Reshaping a minibinder against a Bacteroidales DUF3127 protein

The starting design was a 63-residue, three-helix minibinder that rested its middle helix against the strands of a DUF3127 domain-containing protein from Bacteroidales. All structures and binding outcomes here were computed, and none was measured.

Target sequence: MEIKGRIIHVLPLQEGVSKAGNPWKKQEYVLETEEQYPRKVCFNLFGDKVDQYPAAIGDDVTVSFDLESREFNGRWYTDVRAWKIEKSAPAAQAVPDMPPMPNDIPPFPPAPAAPDLAPSSTDDLPF

Starting design: GDEEFEEAFERIGEKAGDNERARRLLVSFYFMYRDMDPKQREEFREILEDFEEFVEEMVREEQ

A model of the two together, with the target as the first chain:
């Protein structure tokens, strides 16, 4: 599965070394989607993937991940586990000089929208 | 997967009880194990045995 968004949190690294001397680590990130109503997704990298795919707050990314759940003691836990993070190219360079609204323009209709209200109208529109 | 490991995860899950920290770590270890090949799982056995003792200590401290 893939999801696209911006990293908004880097949670504290969880790590340890077993008594046998084997290290482990888990890095969690929170991504925010670019939808009309943004959603937040917490995902993790485990093991060597933590070092292979570093990410920072503000990065625009596409995260490839798997979902799987496991039950313990009557409660289900869902793991959102990333296996790849791809960073987006800097979009700003793609249109370095595009005026935002081209001209500050006379927006397409500088005039009309509000003005014609005068004739009216009265209404308080209840919508 | 491997029935020996599945029984160990279930046993550790029962020992963790309602300790949220222990359960969340156990879930992370579980899904790491699910991606391992058989050779990696043999090395993982020692990690899991040490983690079981760690869970017992976490639960004991909570009492």
């Amino acid at each position: 599965m893939e999801i696209k968004g911006r990293i908004i949190h880097v949670l504290p690294l969880q790590e340890g070394v077993s008594k046998a001397g084997n290290p482990w680590k888990k890095q969690e990130y929170v991504l925010e989607t670019e939808e009309q109503y943004p959603r937040k997704v917490c995902f993790n990298l485990f093991g060597d993937k933590v070092d292979q795919y570093p990410a920072a707050i503000g990065d625009d990314v596409t995260v490839s991940f798997d979902l799987e759940s496991r039950e313990f003691n009557g409660r289900w836990y869902t793991d959102v586990r990333a296996w790849k993070i791809e960073k987006s190219a800097p979009a700003a360079q793609a249109v370095p000089d595009m005026p935002p609204m081209p001209n500050d323009i006379p927006p397409f209709p500088p005039a009309p929208a509000a003005p014609d209200l005068a004739p009216s109208s009265t209404d308080d529109l209840p919508f | 997967g491997d029935e020996e490991f599945e029984e160990a995860f279930e046993r550790i899950g029962e020992k963790a009880g309602d300790n949220e920290r222990a359960r969340r770590l156990l879930v992370s270890f579980y899904f790491m194990y699910r991606d391992m090949d058989p050779k990696q799982r043999e090395e993982f056995r020692e990690i899991l045995e040490d983690f079981e003792e760690f869970v017992e200590e976490m639960v004991r401290e909570e009492q």

Along helix 2, the binder's L26 and V27 met target F72, its L25 and F29 met target W24, and its F31 lay across target E68, S69, R70 and D79. Binder E20, R34 and D35 formed salt bridges with target R75, E68 and R81, respectively. Helix 1 touched target N73, and helix 3 followed the target's S18 to N22 stretch. In each round, a script made replacements in the incumbent, the best design so far.

Round 1. The F29N and F31H variant showed reduced predicted binding, and the starting design stayed. Binder F29 had rested against target W24, while F31 had covered target E68 through R70 and D79. The variant could not be placed reliably. Smaller, more polar side chains probably covered these surfaces less well, though neither replacement was isolated.

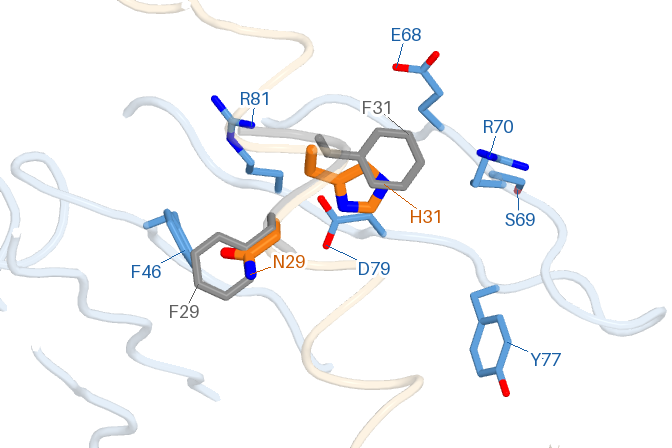
F29N and F31H overlaid on the earlier pose near target F46, E68 and R70, with old side chains gray, new ones orange and target residues blue. Each close-up shows one of several predicted models, with close polar atoms joined by dashes; some don't hold up in repeat predictions, and the text doesn't count them.

Round 2. For E6W with F29N, the predicted binding outlook was likely negative, so neither was kept. Binder E6 had only grazed target R70, and again no dependable pose emerged. Both variants so far shared F29N, which cast suspicion on putting a small amide beside target W24 without clearing the new tryptophan.

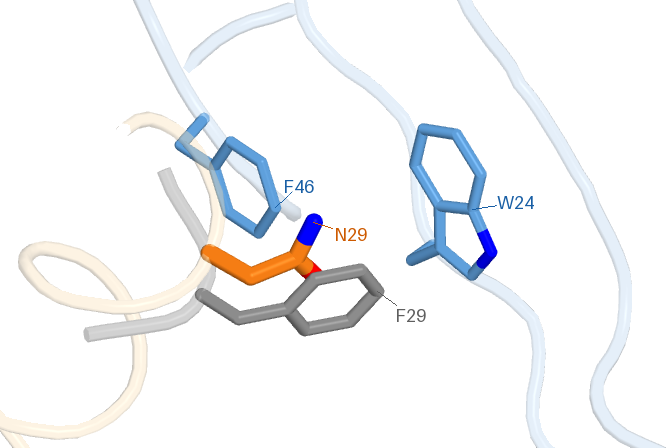
F29N overlaid on the earlier pose, beside target W24 and F46.

Round 3. The R23F and E57R variant showed better predicted binding and became the incumbent. Binder R23 had hydrogen-bonded to target Y77 and leaned against it; phenylalanine met both Y77 and F72. Binder R24 gained a salt bridge to target E28, and binder S28 a hydrogen bond to target D79, while the backbone bonds to target N73 disappeared. Position 57 made no lasting contact either way, so a ring joining the target's aromatic patch was the likelier, though unproven, cause.

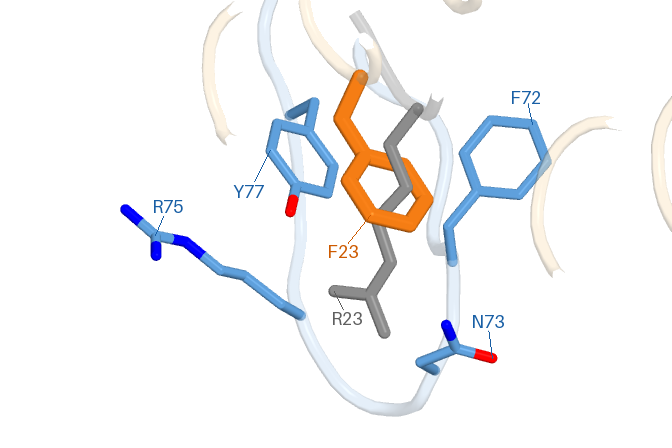
R23F among target F72, N73, R75 and Y77.

Round 4. Against the target, the R34G form was predicted to perform far worse than the incumbent and was dropped. Binder R34 had made a salt bridge with target E68, and the variant had no trustworthy pose. Glycine removes the charge and also tends to loosen a helix, so either effect could have contributed.

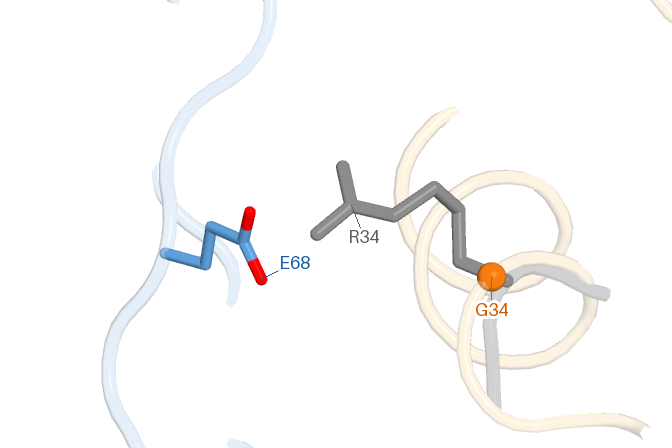
R34G overlaid on the earlier pose, opposite target E68.

Round 5. With L26N and F31W, the computed call was weakened binding, and the incumbent stood. Binder L26 had touched target F72, and F31 had occupied the surface around target R70 and D79. The new complex was too uncertain to interpret. Asparagine is a poor partner for an aromatic face, and tryptophan may have been too bulky.

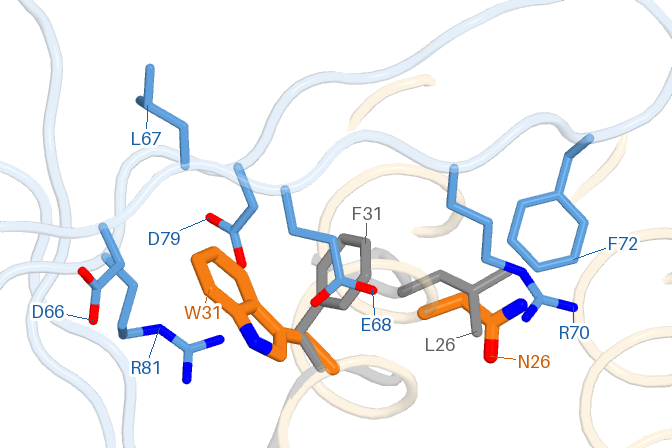
L26N and F31W near target E68, R70, F72 and D79.

Round 6. According to the prediction, the E20A and D50M variant bound less well than the incumbent, which remained. Binder E20 had paired with target R75 and touched Y77. Binder D50 had nestled against target V17 and S18 and hydrogen-bonded to W24. Neither new side chain could reproduce those polar interactions, a plausible cost, although no reliable pose was available to check.

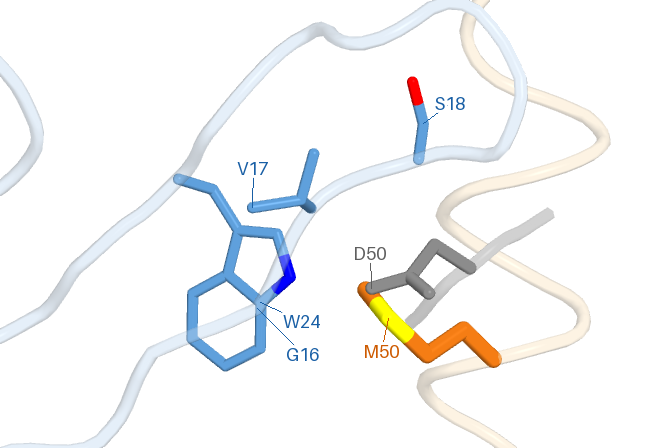
D50M beside target G16, V17, S18 and W24.

Round 7. The S28F and M32I variant showed a drop in modelled binding and was set aside. Binder S28 had hydrogen-bonded to target K26 and D79, and both it and binder M32 had touched target F46. The variant's placement was uncertain. Phenylalanine lacks serine's hydroxyl and needs much more room, while branched isoleucine is less adaptable than methionine, so either might have spoiled the fit.

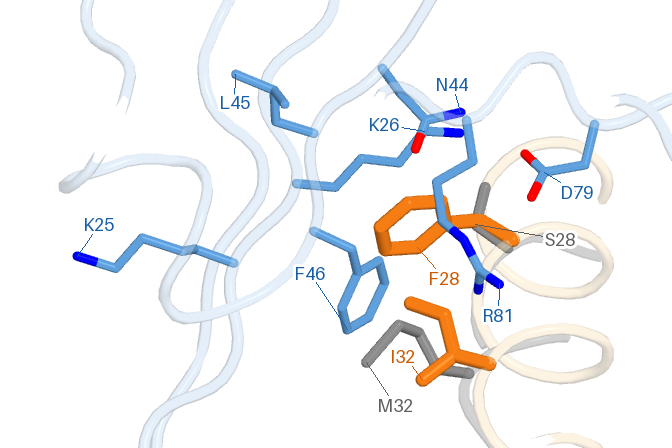
S28F and M32I overlaid on the earlier pose near target K26, F46 and D79.

Round 8. For F29Y with F31T, the computed outlook was strongly negative, leaving the incumbent in place. Binder F29 had lain against target W24 and F46, and F31 across the target's E68 to R70 strand. No convincing pose was found. Threonine offered little of the lost ring's surface, and tyrosine brought a hydroxyl into a nonpolar contact; their effects could not be separated.

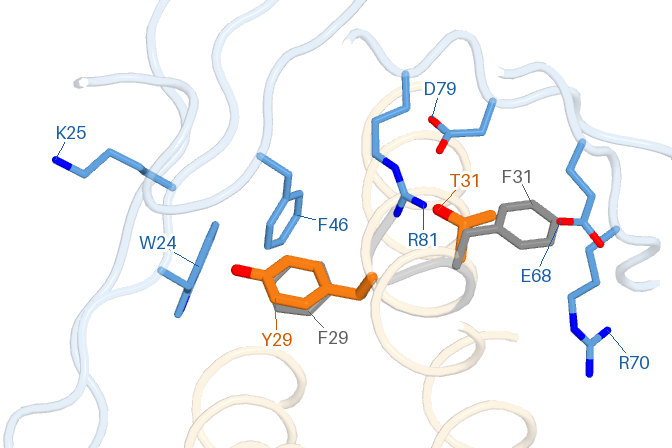
F29Y and F31T overlaid on the earlier pose near target W24, F46, E68 and R70.

Round 9. The E20K variant showed essentially unchanged predicted binding and was not adopted. Binder E20's salt bridge to target R75 and its contact with Y77 vanished, and lysine found no stable partner. That bridge therefore seemed dispensable, which made D50M the stronger suspect in round 6.

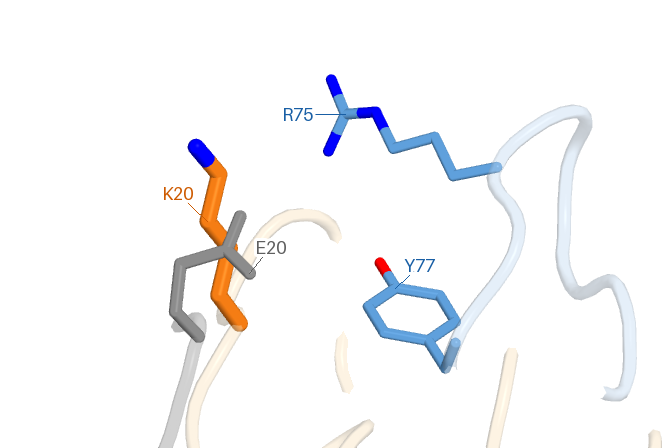
E20K beside target R75 and Y77.

Round 10. The F54Y form was predicted to outperform the incumbent and took its place. Binder position 54, on helix 3, leaned on target W24 both before and after. Tyrosine keeps the ring and adds a hydroxyl that can suit a partly exposed site, but the contacts themselves did not explain the gain.

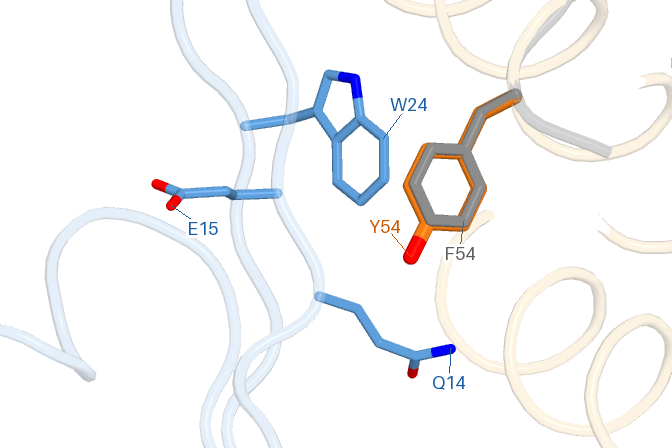
F54Y near target Q14, E15 and W24.

Round 11. R24K with F29H drew a computed call of greatly weakened binding and was discarded. Binder R24 had a salt bridge to target E28 and a backbone hydrogen bond with target K26, whereas lysine merely brushed K26. Histidine at binder 29 still touched target W24 and F46. Elsewhere, binder S28 lost its bond to target D79, and binder I47 left target W24. Lysine's shorter reach may have disturbed the polar network, though the more polar ring at 29 could share the blame.

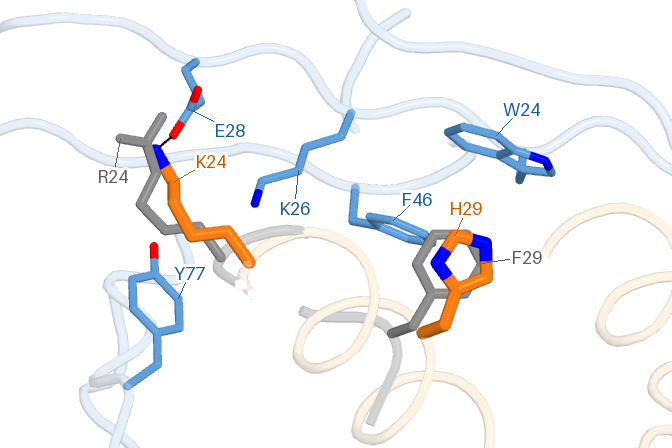
R24K and F29H near target W24, K26, E28 and F46.

Round 12. According to the prediction, the E46D and F51V variant bound better, and it became the incumbent. Binder E46 had only skimmed the target's S18 to N22 stretch. The shorter aspartate settled against target S18 and A20, hydrogen-bonding to S18 and to the A20 backbone. Valine at binder 51 preserved the contact with target W24, while binder D50 lost touch with target V17. The new hydrogen bonds offered a likely explanation, although the replacements were only tested together.

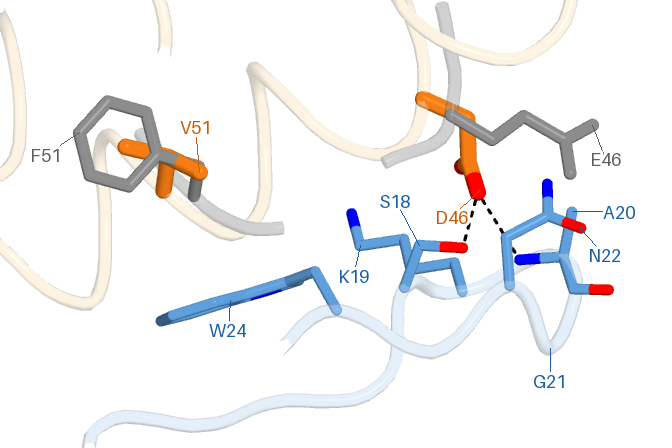
E46D and F51V near target S18, A20, N22 and W24.

Round 13. The E20K and F31M variant showed lower predicted binding and was not retained. Binder position 20 made only glancing contacts with either side chain. Methionine at binder 31 kept target E68 and D79 and reached R81, but gave up S69 and R70. Since E20K alone had been neutral in an earlier design, losing phenylalanine's flat face was the more probable cause.

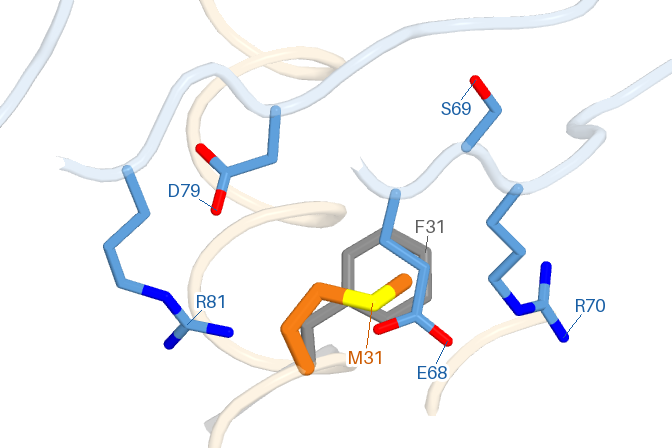
F31M among target E68, S69, R70, D79 and R81.

Round 14. For F29M with E43K, the modelled outlook was likely positive, and both were carried forward. Methionine at binder 29 kept target F46 and exchanged W24 for F127, the target's last residue. Binder E43 had hardly reached target N22, but lysine formed a salt bridge with target D124 and lay against L125. Together they engaged the target's tail, plausibly because a flexible nonpolar side chain and a positive charge suited its mix of hydrophobic and acidic residues.

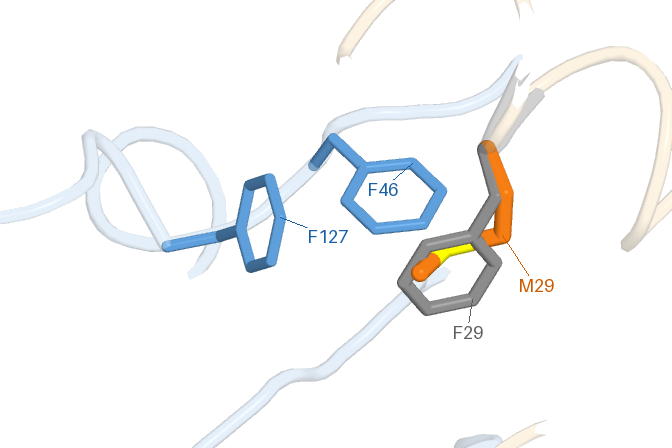
F29M beside target F46 and F127, with the old binder overlaid on the new pose.

Round 15. The D50S variant showed poorer predicted binding, so aspartate stayed. At binder position 50, both residues touched target S18 and hydrogen-bonded to target W24, leaving the loss unexplained by the contacts. A charged carboxylate may simply accept that hydrogen bond better than a hydroxyl does.

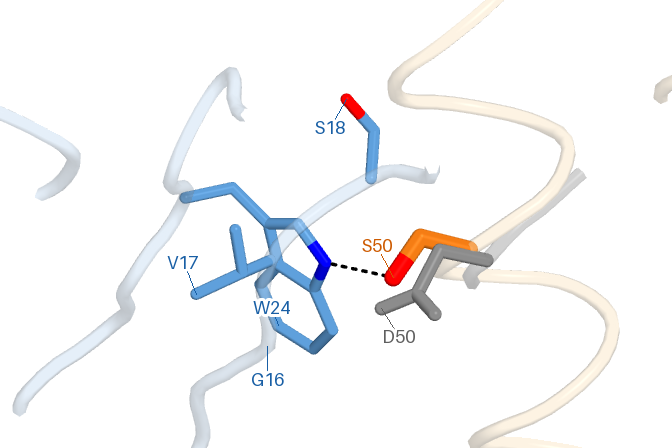
D50S beside target V17, S18 and W24.

Round 16. The E14R form was predicted to perform on a par with the incumbent, which was kept. Binder position 14, on helix 1, had no persistent target contact with either charge. Binder K43 picked up a contact with target N22, without evident benefit.

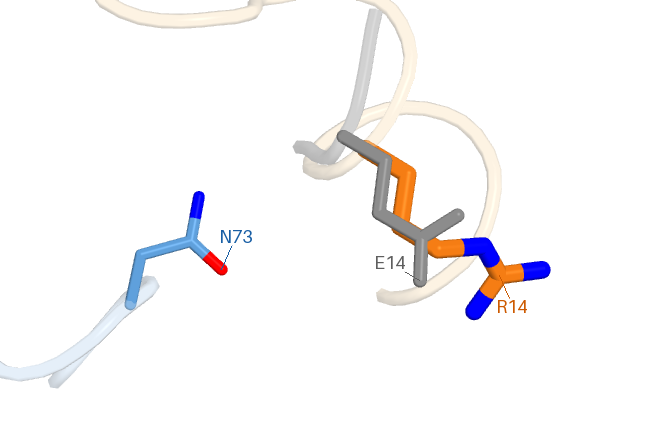
E14R with target N73.

Round 17. With F9Q and V27I, the computed call was weaker binding, and neither was adopted. Binder F9 had grazed target R70 and F72, and glutamine added a hydrogen bond to R70. Isoleucine at binder 27 kept target Y77 but traded F72 and D79 for R70. Binder D35 lost its salt bridge to target R81, and binder R34 came close to that like charge. The larger side chain may have nudged helix 2, though removing F9 could also have unsettled the binder.

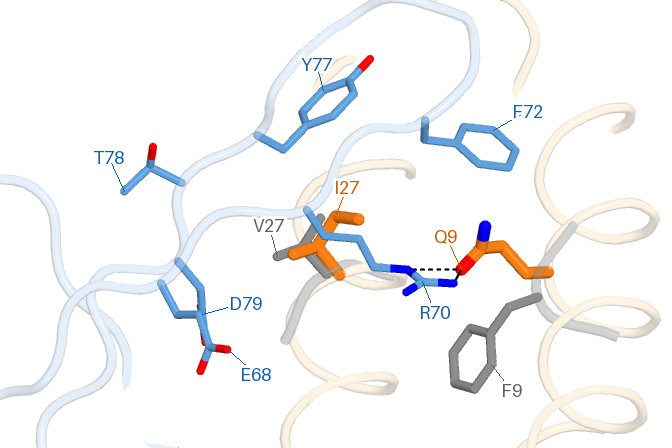
F9Q and V27I near target R70, F72, Y77 and D79.

Round 18. According to the prediction, the L26A and V27A variant bound far more weakly, and the incumbent held. Alanine at binder 26 lost target F72, and alanine at 27 scarcely reached target F72 and Y77. Binder S28 also left target F46. New polar links from binder E6 and Y30 to target R70 did not compensate, suggesting that covering the aromatic patch mattered more.

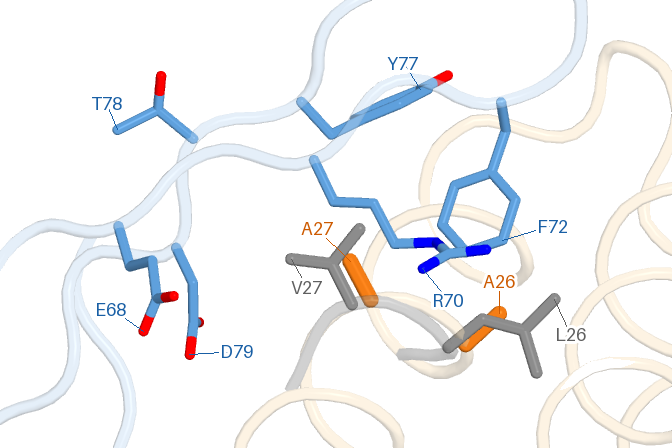
L26A and V27A near target R70, F72, Y77 and D79.

The best design overall came from round 14 and carried R23F, F29M, E43K, E46D, F51V, F54Y and E57R. It was predicted to bind far better than the start, with a confidently modelled interface.

Final design: GDEEFEEAFERIGEKAGDNERAFRLLVSMYFMYRDMDPKQREKFRDILEDVEEYVERMVREEQ

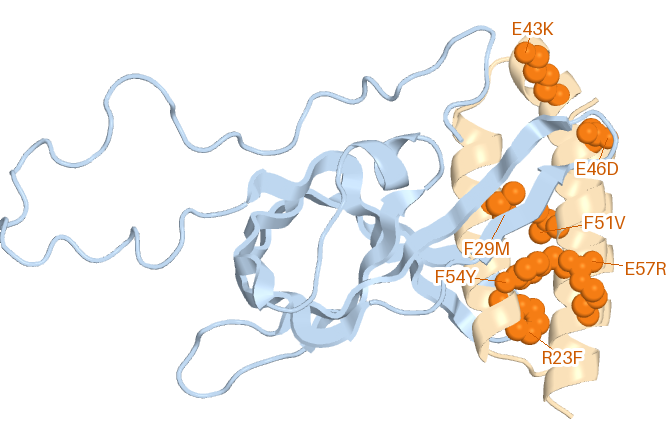
The whole final complex, with the target pale blue, the binder pale orange and side chains that differ from the start as orange spheres.

For this target, the predictions favored a well-fitted nonpolar face on helix 2. That meant phenylalanine at binder 23, leucine at 26 and valine at 27 against target F72 and Y77, with phenylalanine at binder 31 over the target's E68 to R70 strand. Methionines at binder 29 and 32 joined target F46 and F127. Around these, the favored design had arginines at binder 24 and 34 for target E28 and E68, a small serine at binder 28 for target K26 and D79, and aspartate at binder 35 for target R81.

On helix 3, the predictions favored aspartates at binder 46 and 50 near target S18, valine at 51 and tyrosine at 54 against target W24, and lysine at 43 for the target's acidic tail. Charge reversals at binder 14 and 20 made little predicted difference. The changes to avoid were glycine at binder 34, serine at 50 and, on evidence from paired replacements, more polar residues at 29, lysine at 24, bulk at 28, shrinking 26 and 27, or giving up phenylalanine at 31.